The target is a lipocalin/cytosolic fatty-acid binding domain-containing protein from Triatoma.

Target sequence: MTGFNPTSFFNGTWYVTHVKDKTSASVCQTFTTSTQDGKYKVEYKYNNGGQEYTVTCLTDQGGSPKLTFSCTRGESSTFQAEFTIMDTDYNDYAVFYRCVTFTSGSKADNYLVLRRDNSKKEIPAQAKSLTDPLDLKTCELTRTFVL

Starting minibinder: DPFEREQQQLLDRLRRLQRRQAAAPDVSTPEMSSILSIVESLLAKAEAAIDRARADPGDAAARRRVDAYLIEAMVLSDQFTVALEKALERARRQ

Every structure and outcome here comes from computation, and no affinity has been measured.

We begin with four swaps in the binder: glutamine 9 to tyrosine, isoleucine 38 to asparagine, aspartate 67 to glycine and isoleucine 71 to phenylalanine. Gln9 hydrogen-bonds to the backbone of target Gly49, Ile38 grazes target Ser106, Asp67 forms a salt bridge with target Arg73, and Ile71 rests against target Tyr46 and Phe79. The variant is predicted to bind less avidly than the incumbent, our starting design. It docks differently, with Phe71 against target Phe79, Arg98, Val100 and Phe102. Tyr9 and Asn38 find no lasting partner, and Gly67 only brushes target Phe102 and Ala108. The new hydrophobic contacts apparently cannot repay the lost polar ones.

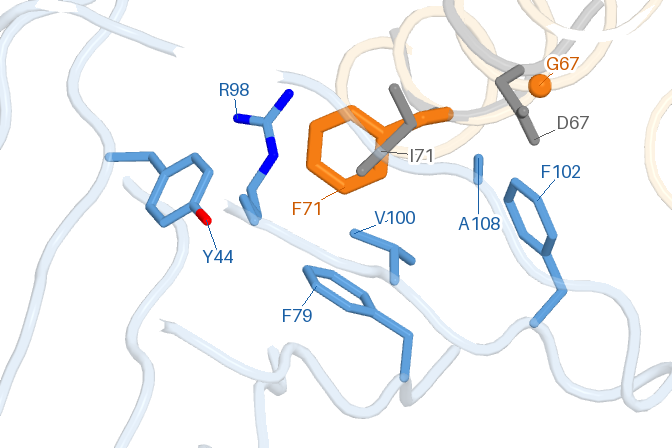
Isoleucine 71 to phenylalanine and aspartate 67 to glycine near target Phe79, Val100 and Phe102, with old side chains gray, new ones orange and target residues blue. Each close-up shows one of several predicted models, with close polar atoms joined by dashes; the text counts only contacts that most of the models share.

Next come arginine 5 to glutamine, glutamine 9 to glycine, aspartate 67 to glutamine and methionine 74 to serine. Arg5 skims target Gln51 and Met74 leans on target Tyr46, while Gln9 and Asp67 hold target Gly49 and Arg73. These swaps are expected to leave a much weaker binder. No reliable docking emerges, so there are no new contacts to read. Removing a hydrogen bond, a charge pair and hydrophobic bulk together may simply be too much.

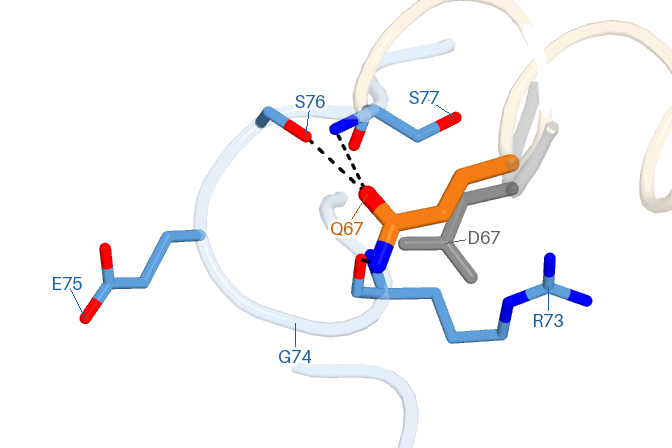
Aspartate 67 to glutamine beside target Arg73, Glu75 and Ser76.

Consider arginine 5 to lysine with glutamate 6 to histidine. Arg5 is marginal, but Glu6 lies against target Tyr53, hydrogen-bonds to it and pairs with target Arg73. The predicted call is sharply reduced binding. The binder has no dependable placement. Lysine preserves the charge at position 5, so suspicion falls on losing the carboxylate at 6.

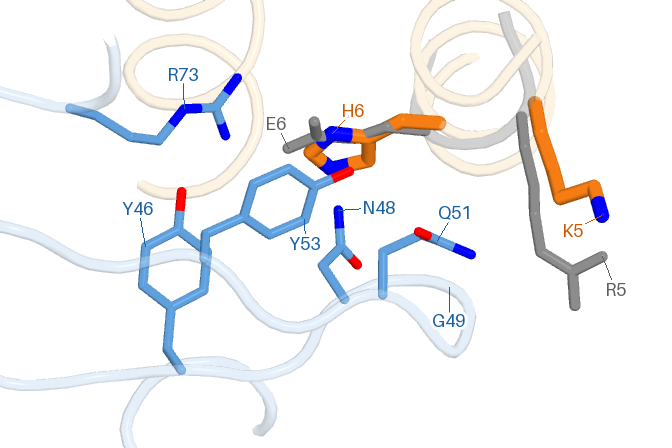
Glutamate 6 to histidine and arginine 5 to lysine near target Gln51, Tyr53 and Arg73.

Now take leucine 10 to aspartate, arginine 63 to asparagine, aspartate 67 to glutamine and leucine 76 to aspartate. Leu10 brushes target Asn48, Arg63 has no steady partner, Asp67 pairs with target Arg73, and Leu76 rests on target Ser106. With these changes, modelled binding would probably be badly compromised. The complex is too uncertain to inspect. Replacing leucines with charges could disturb the binder's helices as well as its interface.

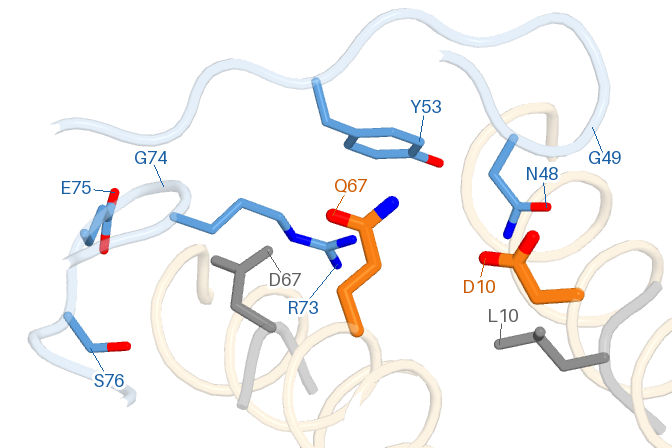
Aspartate 67 to glutamine and leucine 10 to aspartate near target Arg73 and Asn48.

Another variant combines arginine 63 to tryptophan and valine 75 to alanine. Arg63 is unengaged, whereas Val75 sits against the ring of target Phe102. In the prediction, this binder appears to underperform the incumbent by far, and it finds no settled position. Alanine may leave a gap beside the ring, although the bulky tryptophan could also be responsible.

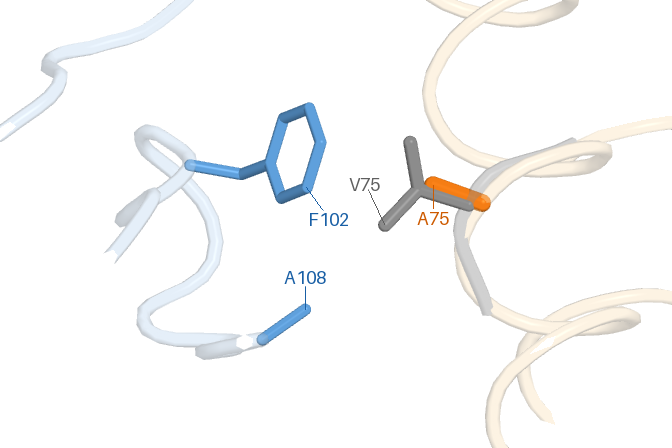
Valine 75 to alanine beside target Phe102 and Ala108.

We turn to glutamine 9 to histidine and valine 82 to isoleucine. Gln9 contacts target Gly49, and Val82 lies against target Asp21. Introducing the pair is predicted to raise binding greatly, and this variant becomes the incumbent. His9 stays against Gly49 and hydrogen-bonds to target Asn48, while Ile82 remains on Asp21. Binder Asp78 loses its bond to the backbone of target Ala25. A compact ring with polar nitrogens plausibly suits the Asn48 loop, but neither swap is tested alone.

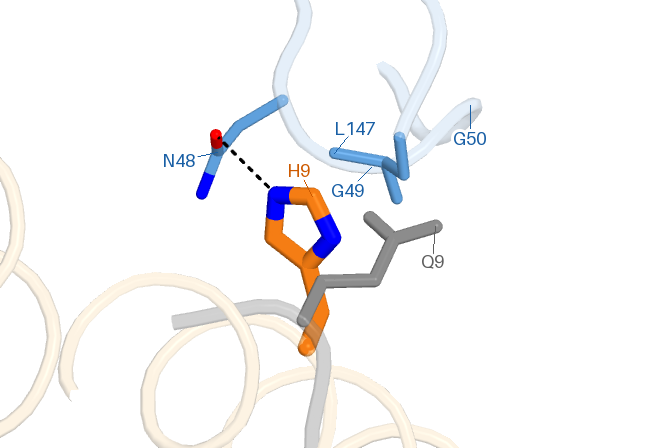
Glutamine 9 to histidine beside target Asn48 and Gly49.

The next swaps are arginine 5 to serine, alanine 68 to tyrosine, methionine 74 to histidine and isoleucine 82 to tyrosine. Arg5 grazes target Gln51, Ala68 meets target Thr78, Met74 nestles among target Ala25, Tyr46 and Asn48, and Ile82 covers target Asp21. By prediction, the variant should bind far less avidly than the incumbent. Its docking is unresolved. The tyrosines may crowd the interface, and histidine may be too polar for methionine's site.

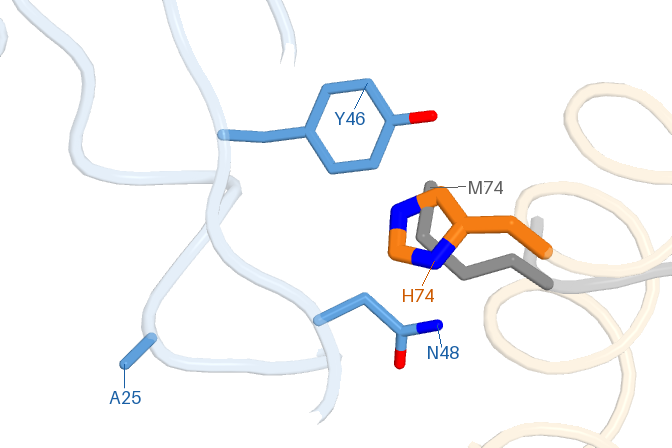
Methionine 74 to histidine among target Ala25, Tyr46 and Asn48.

Now pair leucine 70 to histidine with methionine 74 to phenylalanine. Leu70 only skims target Arg73, and Met74 lies against target Ala25, Tyr46 and Asn48. Swapping these in is expected to leave an about equally good binder, so the incumbent stays. Each new side chain keeps its predecessor's partners. Binder Asp78 regains the backbone of target Ala25, and Ile82 reaches target Thr23, with no clear benefit. Position 74 seems to have room for a hydrophobic ring.

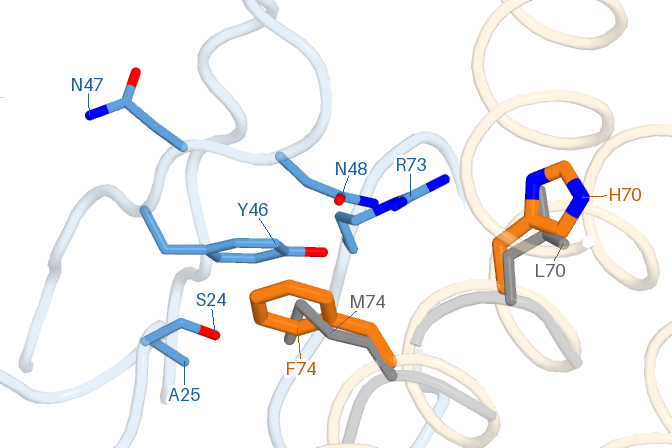
Methionine 74 to phenylalanine and leucine 70 to histidine near target Ala25, Tyr46, Asn48 and Arg73.

Methionine 74 to phenylalanine also appears with alanine 53 to leucine. Met74 has the partners just described, and Ala53, in the second helix, has no steady target contact. The computed verdict is essentially unchanged binding, and neither swap is kept. Phe74 again takes over methionine's contacts, and Leu53 stays unengaged. Binder Arg63 loses a salt bridge it makes with target Glu75 in the incumbent, which suggests that this pair is dispensable.

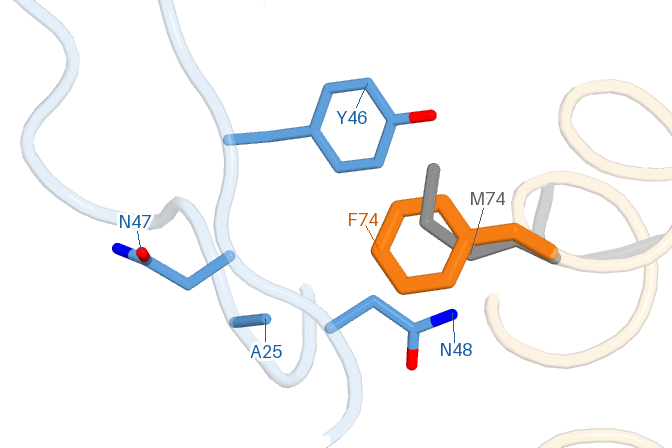
Methionine 74 to phenylalanine beside target Ala25, Tyr46 and Asn48.

Take glutamate 6 to tyrosine with arginine 16 to tryptophan. Glu6 engages target Tyr53 and Arg73, while Arg16 has no regular partner. If these swaps were made, predicted binding would probably be severely compromised. No trustworthy arrangement is found. Tyrosine can hydrogen-bond but lacks the charge to complement Arg73, which again points tentatively to Glu6.

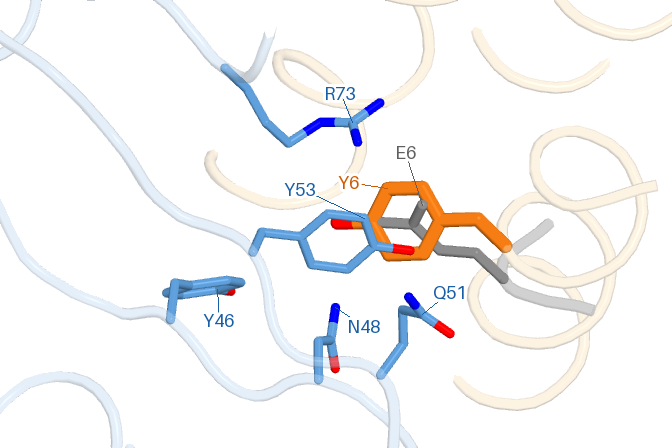
Glutamate 6 to tyrosine near target Tyr53 and Arg73.

Next are glutamate 6 to threonine, aspartate 67 to glutamine, methionine 74 to leucine and lysine 86 to arginine. Glu6 and Asp67 both pair with target Arg73, Met74 adjoins target Tyr46, and Lys86 forms a salt bridge with target Asp21. With these in place, the modelled binder appears to fall far short of the incumbent. Its placement is uncertain. The last two swaps are conservative, so stripping both acids from Arg73 is the likelier cause.

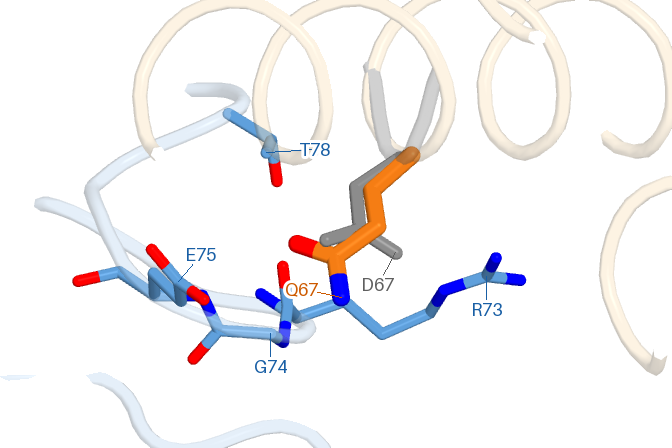
Aspartate 67 to glutamine near target Arg73, Glu75 and Thr78.

Consider isoleucine 38 to lysine, arginine 63 to alanine, aspartate 67 to asparagine and glutamine 79 to asparagine. Ile38 grazes target Ser106, and Arg63 and Asp67 pair with target Glu75 and Arg73 respectively. Gln79 touches target Ala108 and bonds to the backbone of target Lys107. Introducing these swaps is predicted to raise binding, and all four pass into the new incumbent.

Lys38 hydrogen-bonds to target Ser104 and Ser106, and binder Glu72 settles against Ser106. Asn67 holds Arg73 by a hydrogen bond, Asn79 keeps the Lys107 bond, and Ala63 is unengaged. Lysine's long reach to the serines may explain the gain, though credit cannot be divided. Position 67 evidently need not be charged, so the earlier glutamine variants may have suffered from its extra length or from their other swaps.

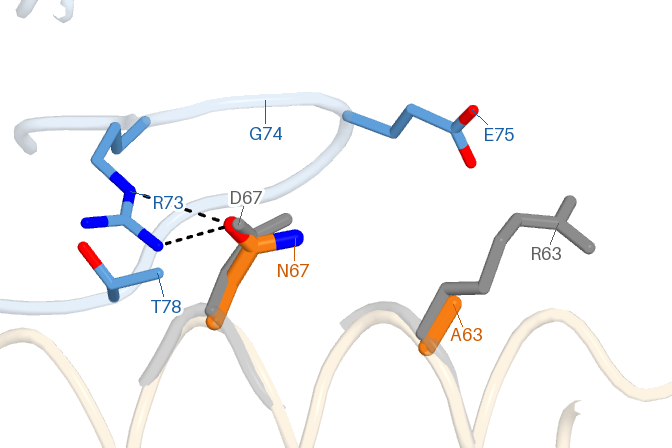
Aspartate 67 to asparagine and arginine 63 to alanine near target Arg73 and Glu75.

Now try alanine 68 to methionine with leucine 70 to histidine. Ala68 rests on target Thr78, and Leu70 skims target Arg73. The variant should bind about as avidly as the incumbent, according to the prediction, and is not adopted. Met68 has no lasting contact, and His70 remains marginal. Binder Glu6 gains a hydrogen bond to target Asn48, while His9 loses one to the backbone of target Gly49. Neither swapped position seems to contribute much.

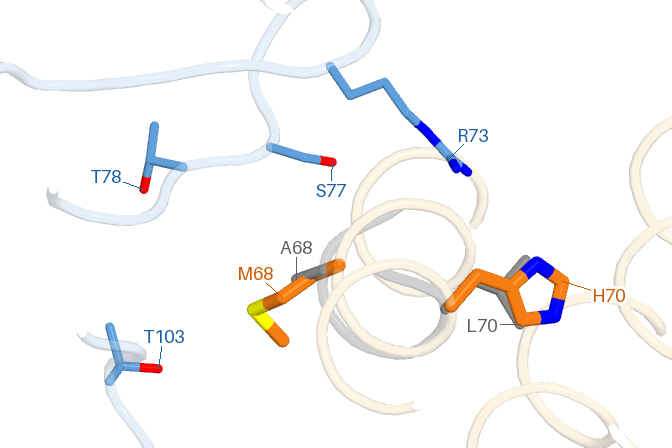
Alanine 68 to methionine and leucine 70 to histidine near target Thr78 and Arg73.

Another set is leucine 17 to methionine, glutamate 72 to aspartate, methionine 74 to phenylalanine and aspartate 78 to alanine. Leu17 is unengaged, and Met74 occupies its site by target Tyr46. Glu72 lies against target Phe102 and hydrogen-bonds to Ser104 and Ser106. Asp78 touches target Thr23 and bonds to Ser24 and the backbone there and at Ala25. The swaps are expected to leave a far weaker binder, with no credible docking. Since Phe74 is tolerated in earlier variants, shortening Glu72 and removing the Asp78 carboxylate are the main suspects.

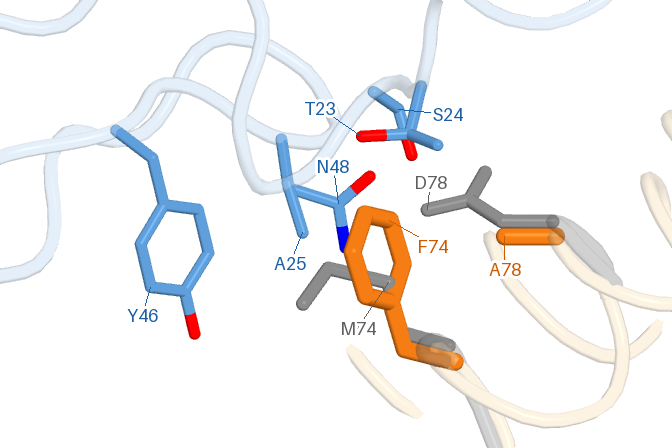
Methionine 74 to phenylalanine and aspartate 78 to alanine near target Thr23, Ser24, Ala25 and Tyr46.

We move to histidine 9 to asparagine, arginine 13 to tryptophan, arginine 16 to tyrosine and glutamate 72 to threonine. His9 grips target Asn48 and Gly49, Arg13 now just brushes target Ser24, Arg16 is free, and Glu72 bonds to target Ser104 and Ser106. The prediction is a steep reduction in binding. The complex is poorly defined. Threonine is probably too short to reach the serines, and asparagine offers less surface than the histidine ring.

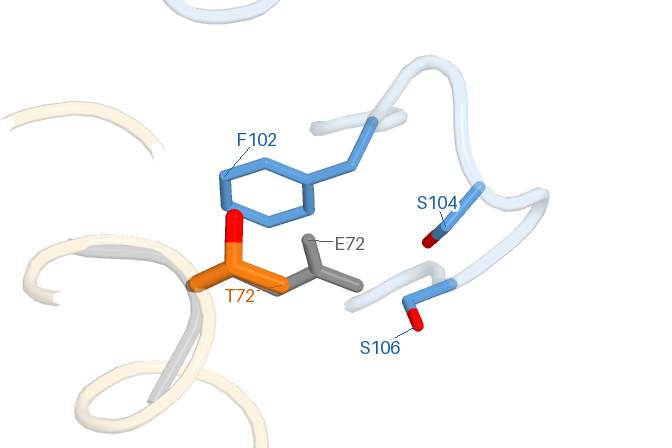
Glutamate 72 to threonine beside target Phe102, Ser104 and Ser106.

Take arginine 13 to glutamate with lysine 86 to tyrosine. Arg13 grazes target Ser24, and Lys86 pairs with target Asp21. Were these made, computed binding would probably be greatly compromised. No convincing placement is obtained. Losing the Asp21 salt bridge is a plausible cause, but the charge reversal at 13 may matter too.

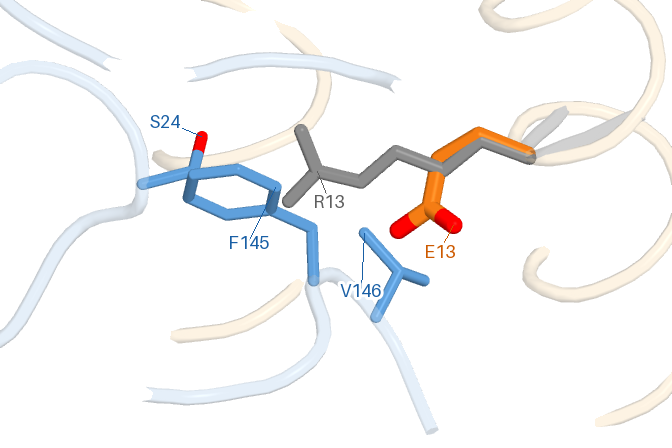
Arginine 13 to glutamate near target Ser24, Phe145 and Val146.

The best design carries His9, Lys38, Ala63, Asn67, Asn79 and Ile82. It has a confidently modelled interface and is predicted to bind far better than the starting design.

Final sequence: DPFEREQQHLLDRLRRLQRRQAAAPDVSTPEMSSILSKVESLLAKAEAAIDRARADPGDAAAARRVNAYLIEAMVLSDNFTIALEKALERARRQ

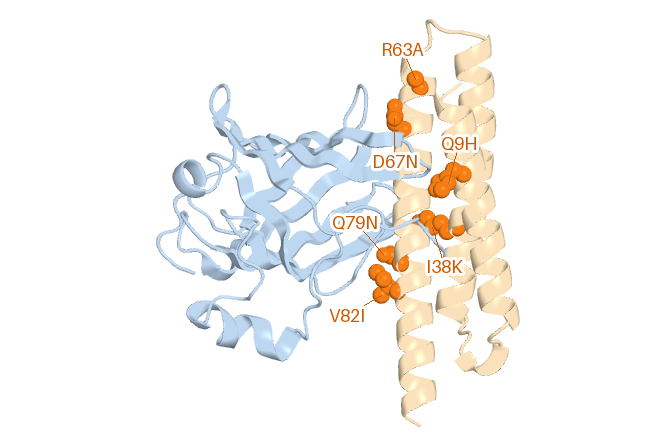
The whole final complex, with the target pale blue, the binder pale orange and side chains that differ from the start as orange spheres.

The predictions favor a binder whose third helix lays hydrophobic side chains on the target's strands: Ile71 on Phe79, Met74 on Tyr46 and Val75 on Phe102. Phenylalanine serves about as well at 74. Further along, the favored design sets Ile82 against target Asp21 and Thr23.

Around that core, the predictions favor polar groups with the right reach. In the first helix, Glu6 serves target Tyr53 and Arg73, and His9 fits target Asn48 and Gly49. A short polar residue at 67 also meets Arg73. Glu72 and, from the second helix, Lys38 bond to target Ser104 and Ser106. Asp78 holds the target's Ser24 loop, Asn79 its Lys107 backbone, and Lys86 its Asp21.

The predictions argue against removing the acids at 6 and 78, shortening 72, shrinking 75, putting polar residues at 74 or giving up the lysine at 86. Added bulk at 53 or 68 brings no predicted gain. Because every variant combines swaps, each of these preferences remains an inference.